# Side-chain changes in a minibinder against the TDX thioredoxin domain

The target was the thioredoxin domain of TPR repeat-containing thioredoxin TDX from Arabidopsis thaliana.

Target sequence: RRKQQEAQEREAQAALNDGEVISIHSTSELEAKTKAAKKASRLLILYFTATWCGPCRYMSPLYSNLATQHSRVVFLKVDIDKANDVAASWNISSVPTFCFIRDGKEVDKVVGADKGSLEQKIAQHSS

Starting binder sequence: MKFTYEEKGFKIKFESDGDKGHFSPKKGDRKASKLAVAYRNGKVFVAKADKFENFTEEEAKEFKKVLKKAVKKVEKEINQ

Here is the predicted structure of the unmutated complex.
């Protein structure tokens, strides 16, 4: 019983891939990661990007660095051209956009390639 | 497709070919960098930088409001 709960917690923890950016390809995948982050009481960030997005070329390596620096925060990435249902569900109209999620709810958002705001809001919400 | 949206001294030219395009914004004779645009499933997506070349900070704040309206206009034209 206790061993089964610990195994399930290890699986949920592994699903979050601490220190890495996780690519999301569907609404189902996003729901699974959001549920895991909520269960672990962790901040989750959803980064919307596209290959044709010039400003995203600058922000993507920064986002990856932030993931290594903030290993307790869950960093997700959505390509709006490949995960069409996710972008529509979140009413995204510009890239890059970063949504901050805690307890399954959006608590903040950064629209545009604003490094300063992204870093500030990570510090604000990860305390 | 081509059209121009004007408001509060901003002139935003939109040009597209197929599912891709760009906005070419200016205020008076000052041009900002083009904004890449893609059309997906009835929606227009805009690539946004932090700053707009040749616009002041105050102009950039106002431009963002005007751009939002220009995007809506493009969506209406594409979906007709």
């Amino acid at each position: 019983r206790r061993k089964q709960q610990e195994a399930q917690e290890r699986e949920a923890q592994a699903a979050l891939n601490d220190g890495e950016v996780i690519s999301i390809h569907s609404t189902s995948e996003l729901e699974a990661k959001t549920k895991a982050a909520k269960k672990a009481s962790r901040l989750l960030i959803l980064y919307f990007t596209a290959t044709w997005c010039g400003p995203c070329r600058y922000m993507s390596p920064l986002y990856s660095n932030l993931a290594t620096q903030h290993s307790r925060v869950v960093f997700l990435k959505v390509d709006i051209d490949k995960a069409n249902d996710v972008a529509a569900s979140w009413n995204i109209s510009s890239v890059p956009t970063f949504c901050f999620i805690r307890d399954g709810k959006e608590v903040d958002k950064v629209v545009g390639a604003d490094k300063g705001s992204l870093e500030q809001k990570i510090a604000q919400h990860s305390s | 497709m081509k059209f121009t949206y004007e408001e509060k001294g901003f002139k935003i030219k939109f040009e597209s070919d197929g599912d891709k395009g760009h906005f070419s914004p200016k205020k008076g004779d000052r041009k900002a960098s083009k904004l890449a645009v893609a059309y997906r499933n009835g929606k227009v997506f805009v690539a946004k930088a932090d700053k707009f070349e040749n616009f002041t900070e105050e102009e950039a704040k106002e431009f963002k409001k005007v751009l939002k309206k220009a995007v809506k206009k493009v969506e209406k034209e594409i979906n007709q």

All structures and binding outcomes here were computer predictions, not measurements.

## Variant 1: F45I

With F45I, the binder was predicted to bind better than the starting design. Its Phe45, on strand 5, had rested against target Trp52, Ile80, Ile92 and Ser93. Isoleucine gave up Ile92, kept the others and added target Ser94 and Val95. A compact, branched hydrophobic side chain probably fitted among these loop residues better than a flat ring. This variant became the baseline.

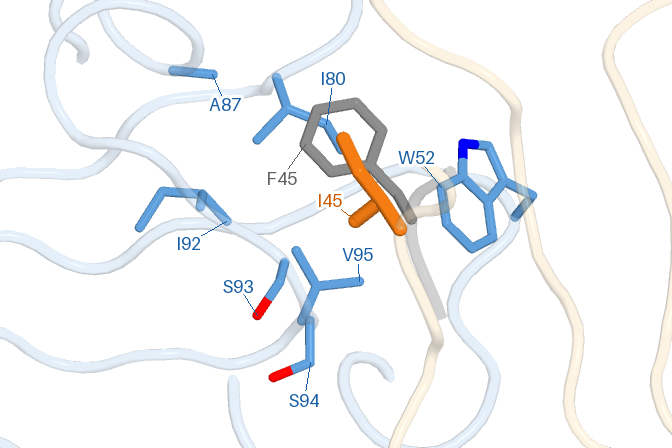
F45I beside target Trp52, Ile80 and Ile92 to Val95, with the old side chain in gray, the new one in orange and target residues in blue. These views use one predicted model apiece and draw its polar contacts as dashes; the text counts only contacts that most of the models share.

## Variant 2: K43R + I45K

Computed binding went down sharply with K43R + I45K. On binder strand 5, Lys43 had only grazed target Asn91, while Ile45 had nestled among target Trp52, Ile80 and Val95. The variant could not be placed reliably on the target. Putting a charge into that largely nonpolar patch was the likelier cause, although the changes were not tested separately. Neither was kept.

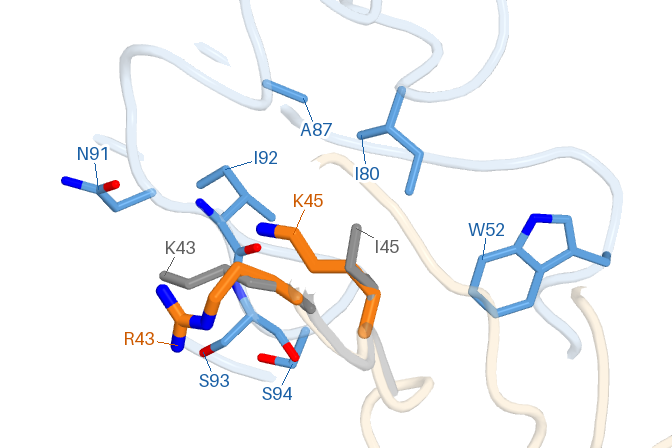
K43R + I45K laid onto the baseline's pose, near target Trp52, Ile80 and Asn91 to Ser94.

## Variant 3: A47W

The A47W variant was predicted to bind far more weakly than the baseline. The methyl group of binder Ala47, on strand 5, had sat against target Trp52 and Cys53. With tryptophan there, no dependable arrangement of the complex emerged. The site probably had too little room for an indole ring, however suitable its hydrophobic character. Alanine stayed.

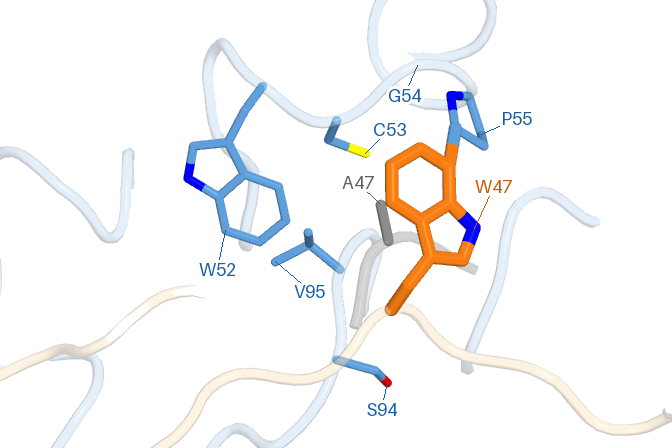
A47W with target Trp52 to Pro55, Ser94 and Val95.

## Variant 4: K20R

K20R left computed binding about the same. Binder Lys20, on strand 3, had lain against target Trp52. Arginine preserved that contact and added a salt bridge to target Asp81, which already paired with binder Arg40 in the starting design. Surface salt bridges often do little more than repay the cost of displacing water, which may explain the lack of gain. The change was not carried forward.

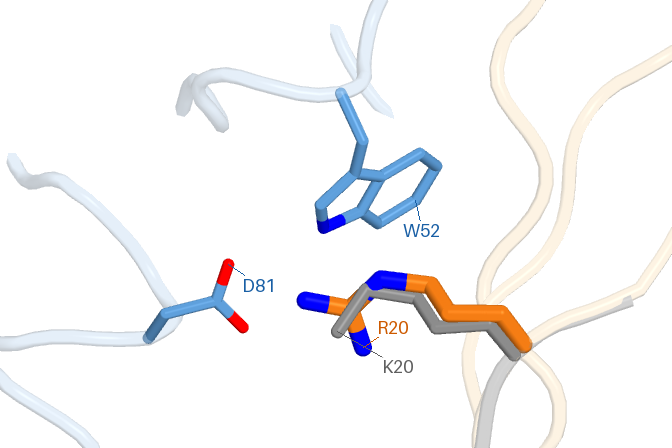
K20R next to target Trp52 and Asp81.

## Variant 5: V46I

The binder with V46I was predicted to bind about as well as the baseline. Its Val46, on strand 5, had formed main-chain hydrogen bonds with the backbone of target Ser93 and Val95. Isoleucine retained them and touched target Ser94, while binder Lys48 gained contact with target Gly112. Both valine and isoleucine favor an extended strand, so preserving the backbone pairing may have mattered more than the extra contacts. The baseline kept valine.

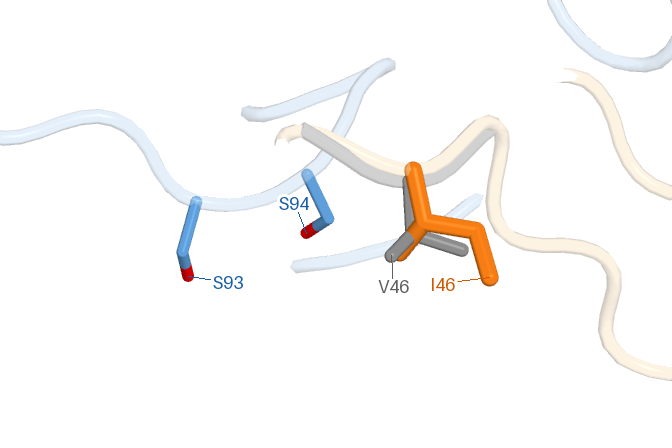
V46I alongside target Ser93 and Ser94.

## Variant 6: K20E + I45N

K20E + I45N was predicted to bind much worse. Binder Lys20 and Ile45 had both met target Trp52, with Ile45 also reaching target Ile80 and Ser93 to Val95. The new complex was too uncertain for its contacts to be read. As in variant 2, a polar residue had replaced the hydrophobic one at position 45, a plausible common cause. Binder Glu20 might also have been repelled by target Asp81, so the blame could not be assigned. Both changes were dropped.

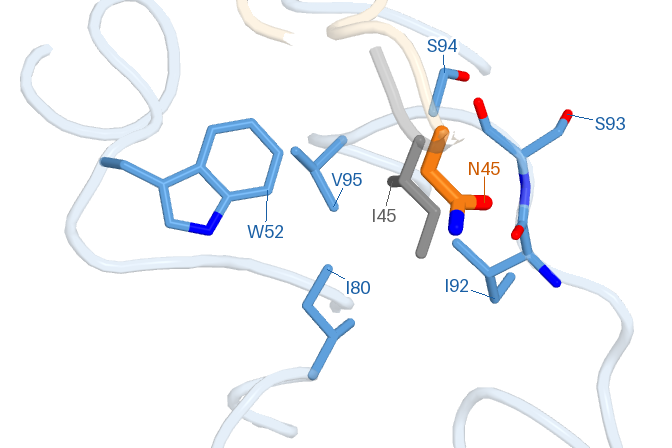
I45N, with the variant laid onto the baseline's pose, among target Trp52, Ile80 and Ile92 to Val95.

## Variant 7: A36K

Computed binding hardly moved with A36K. On binder strand 4, lysine touched target Trp52 as alanine had, although binder Ile45 lost its own contact with that ring. A flexible lysine can lay its carbon chain against an aromatic surface and leave its charge in water, which may be why it was tolerated. The baseline did not change.

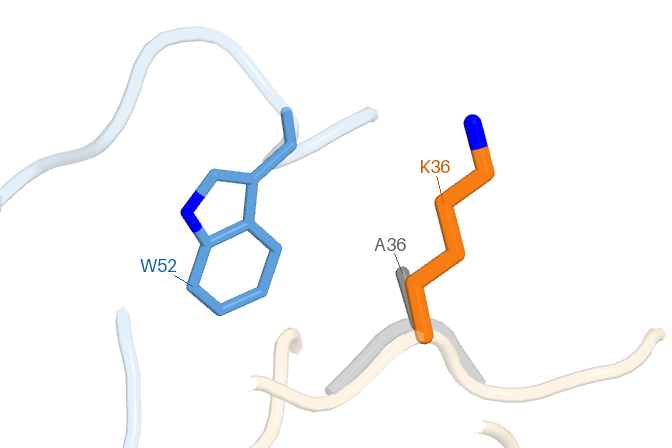
A36K beside target Trp52.

## Variant 8: A36S

A36S made no appreciable difference to predicted binding. Serine, close to alanine in size but polar, maintained the contact between binder strand 4 and target Trp52. Together with the lysine result, this suggested that position 36 bordered the ring without needing to be hydrophobic. Serine was not adopted.

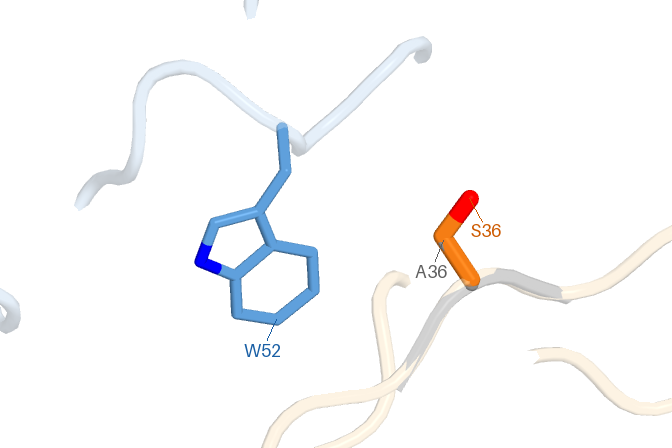
A36S beside target Trp52.

## Variant 9: V46N

With V46N, computed binding went down steeply. Binder Val46 had paired with the backbone of target Ser93 and Val95, but the variant had no trustworthy bound position. Asparagine offers the same main-chain groups, yet is more polar and less inclined to form a strand than valine or isoleucine. It may therefore have unsettled strand 5, since even backbone hydrogen bonds depend on side chains that support the local shape. Valine was retained.

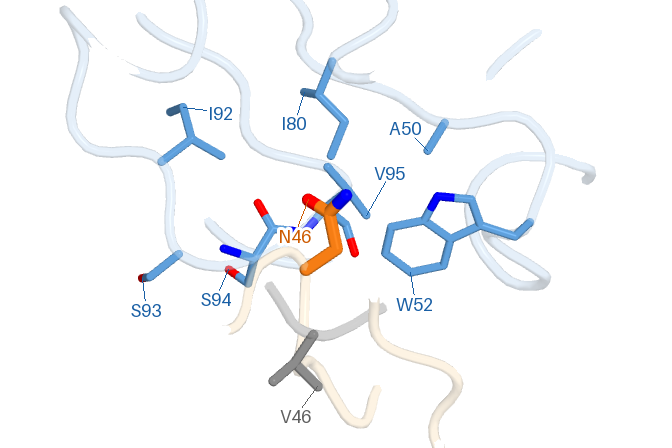
V46N laid onto the baseline's pose, near target Trp52, Ile80 and Ile92 to Val95.

## Variant 10: A47V + D50L

The A47V + D50L variant was predicted to bind far worse. Binder Ala47 had fitted against target Trp52 and Cys53. In the loop beyond it, binder Asp50 had touched target Ala113 and the similarly charged Asp114. The variant's placement was too doubtful to reveal new contacts. Crowding by valine would agree with the A47W result, but a penalty from leucine could not be excluded. Neither change went forward.

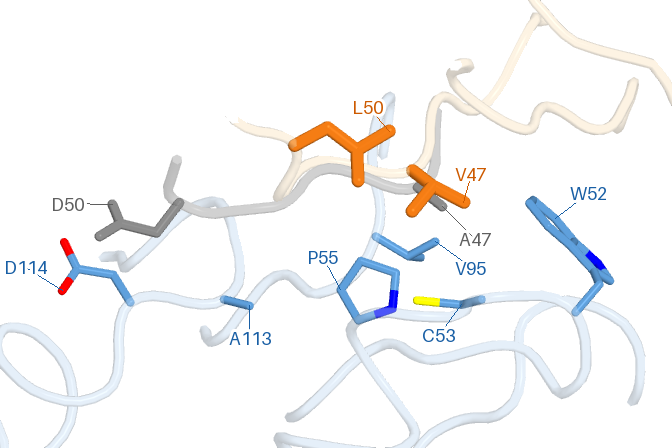
A47V + D50L with target Trp52, Cys53, Pro55, Val95, Ala113 and Asp114.

## Variant 11: K48W + A49P

Computed binding went up sharply with K48W + A49P. In the loop after strand 5, binder Lys48 had leaned on target Ser94 and formed backbone hydrogen bonds with target Val95 and Ala113. Tryptophan kept those bonds but lay against target Val111 and Gly112 instead. Binder Pro49, like the alanine before it, only brushed target Pro55 and Ala113, and binder Asp50 ceased to rest against target Asp114.

Tryptophan may have supplied useful nonpolar surface, and proline may have stiffened the loop in a shape suited to binding. Their contributions could not be separated. Both entered the new baseline.

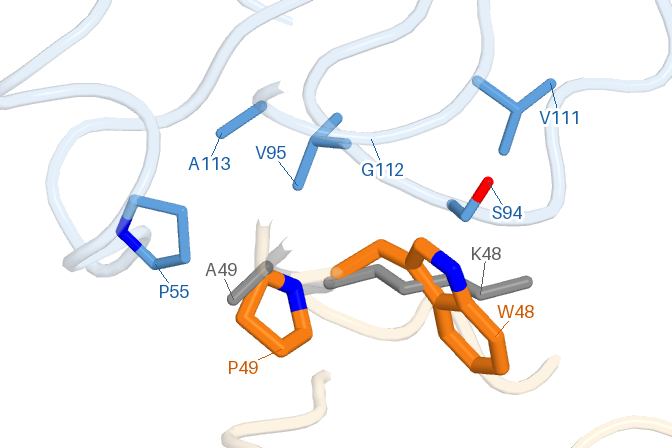
K48W + A49P near target Pro55, Ser94, Val95 and Val111 to Ala113.

## Variant 12: W48M

W48M was predicted to bind more tightly than that baseline. Binder Met48 held the backbone hydrogen bonds to target Val95 and Ala113, left target Val111 and Gly112, and returned to target Ser94. Its slender, flexible side chain perhaps settled along this loop more easily than tryptophan, making the contact lysine had made without the charge. The tryptophan's particular contacts were evidently dispensable. The Met48 variant became the baseline.

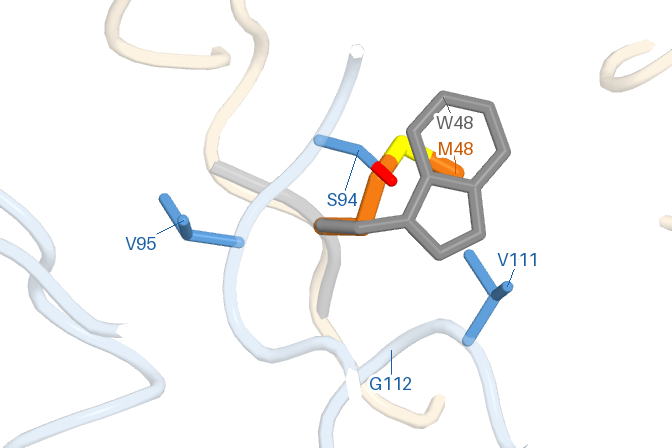
W48M with target Ser94, Val95, Val111 and Gly112.

## Variant 13: A36D

With A36D, predicted binding stayed roughly level. Aspartate on binder strand 4 remained in touch with target Trp52, just as alanine had. Position 36 had now accepted positive, neutral polar and negative side chains, as might be expected of a partly exposed site at the rim of an interface. Alanine remained in the baseline.

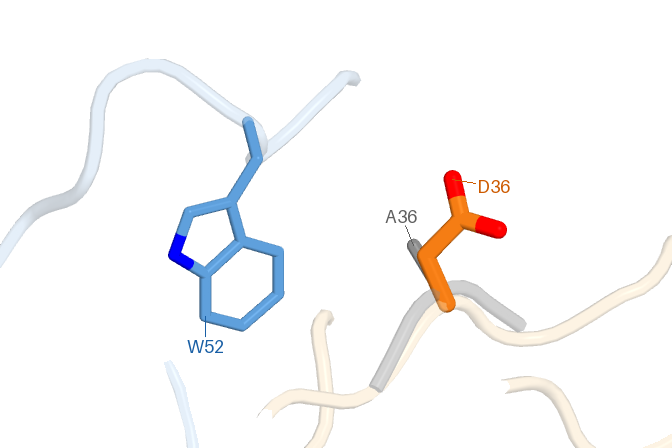
A36D beside target Trp52.

## Variant 14: D50N

The D50N variant was predicted to bind about as tightly as the baseline. The binder's loop residue Asp50 had contacted target Ala113 while lying near the negative charge of target Asp114. Asparagine removed that pairing of like charges and touched both residues. The apparent repulsion may have cost little to begin with, perhaps because water screened it. The change was set aside.

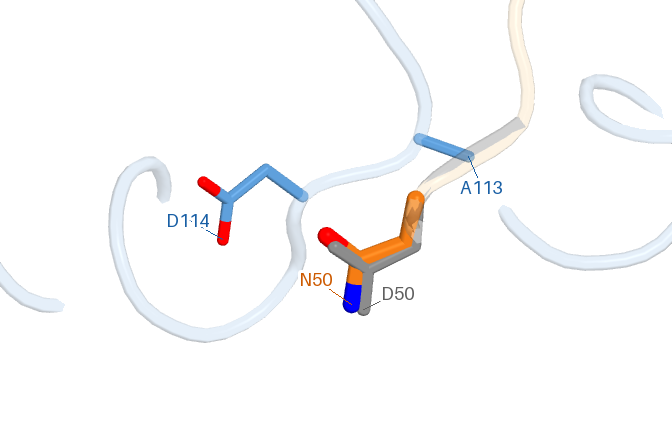
D50N next to target Ala113 and Asp114.

## Variant 15: M48Y

M48Y was predicted to bind more weakly. Tyrosine preserved the binder loop's backbone hydrogen bonds with target Val95 and Ala113, but exchanged methionine's contact with target Ser94 for one with target Val111. Tryptophan had likewise reached Val111 and missed Ser94, and had also fared worse than methionine. This suggested that a flexible chain suited the site better than a bulky ring. Methionine stayed.

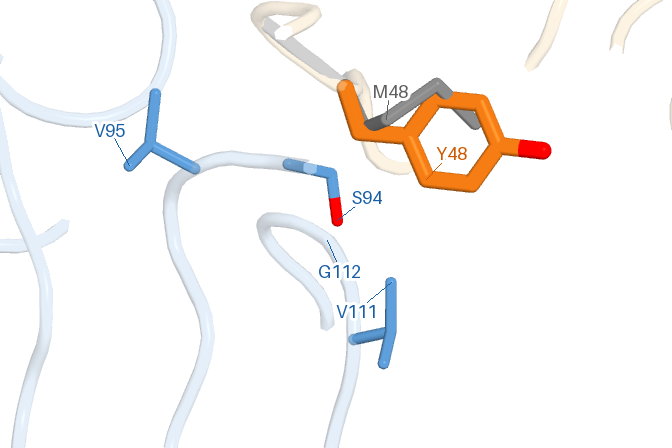
M48Y with target Ser94, Val95, Val111 and Gly112.

## Variant 16: K64N

Computed binding was essentially unchanged by K64N. Position 64 lay on the binder's first helix, where neither lysine nor asparagine made any persistent contact with the target. A neutral outcome was consistent with swapping polar residues away from the interface. The baseline kept lysine.

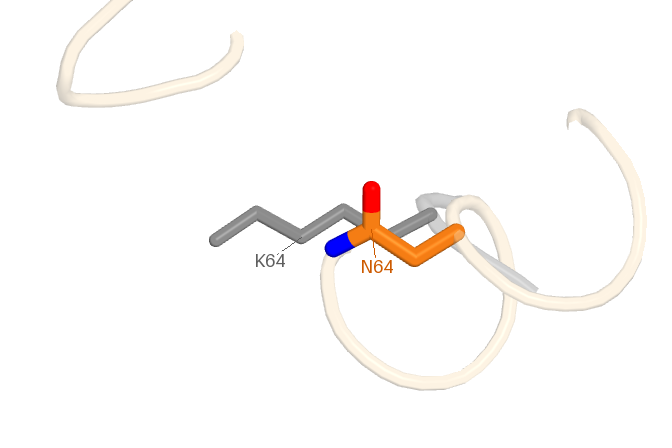
K64N, with no target residue near enough to be drawn.

## Variant 17: A36D + D50N

Combining A36D + D50N left computed binding about where it was. Binder Asp36 met target Trp52 as alanine had, and binder Asn50 kept the contact with target Ala113 while adding one with target Asp114. Each behaved as it had alone, with no sign that they reinforced one another. The pair was not taken forward.

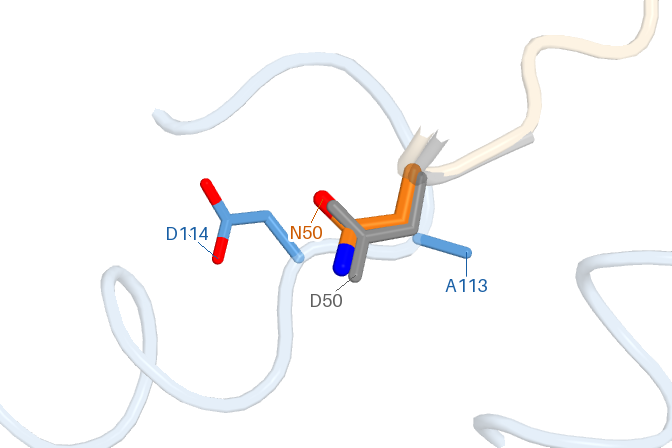
The D50N change of this pair, beside target Ala113 and Asp114.

## Variant 18: P49F

With P49F, the binder was predicted to bind worse. Its loop residue Pro49 had only skimmed target Pro55, Gly112 and Ala113. Phenylalanine pressed against target Pro55, Tyr58 and Ala113, and binder Asp50 regained contact with target Asp114. These fuller contacts did not explain the decline. Proline's restraint on the backbone may have been worth more, or the large ring may have strained the loop. Proline was kept.

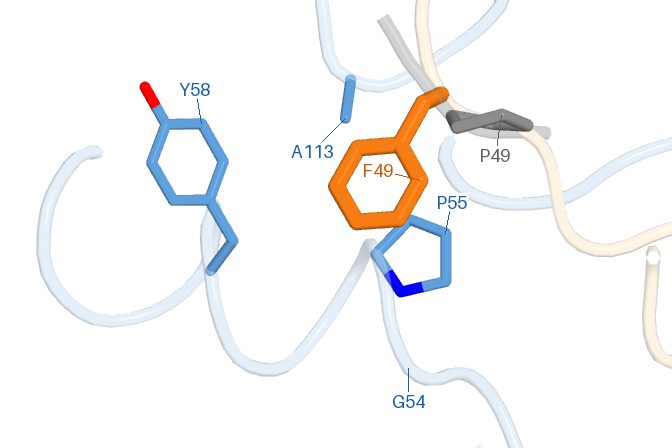
P49F near target Gly54, Pro55, Tyr58 and Ala113.

## The best design and what the predictions favored

The best design of the series was variant 12, which carried F45I + K48M + A49P relative to the start. It was predicted to bind far better than the starting design, and its interface was modelled with confidence.

Final binder sequence: MKFTYEEKGFKIKFESDGDKGHFSPKKGDRKASKLAVAYRNGKVIVAMPDKFENFTEEEAKEFKKVLKKAVKKVEKEINQ

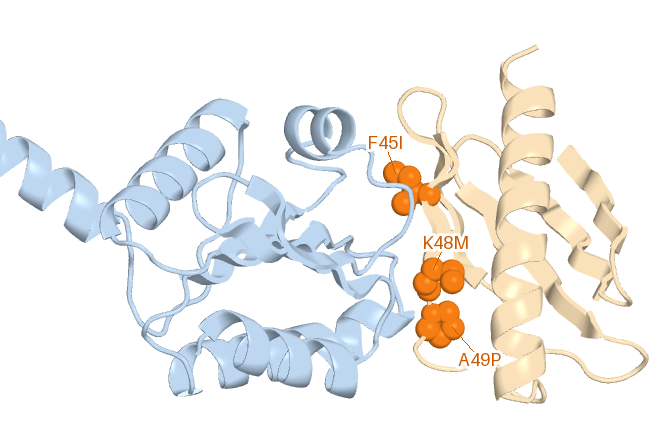
The whole final complex, with the target in pale blue, the binder in pale orange and side chains that differ from the start as orange spheres.

The predictions favored a binder whose strand 5 and following loop paired with the backbone of target Ser93, Val95 and Ala113, while nearby side chains gathered around target Trp52. Binder positions 45 to 49 mattered most. Position 45 did best with a branched hydrophobic isoleucine, position 46 with a strand-forming valine or isoleucine, and position 47 with a small alanine. In the loop, flexible methionine was preferred at 48 and proline at 49, although proline was never compared with alanine in isolation.

Binder positions 20, 36, 50 and 64 tolerated the single changes tried, and neither adding a salt bridge nor removing a like-charge pair raised computed binding. Binder Ala38 against target Trp52, and the salt bridge from binder Arg40 to target Asp81, were present in both the starting and final designs, but their importance went untested.

The predictions argued against asparagine at binder position 46, a bulky residue at 47, and aromatic rings in place of Met48 or Pro49. They also disfavored polar or charged residues at 45 and valine at 47, though that evidence came only from paired changes.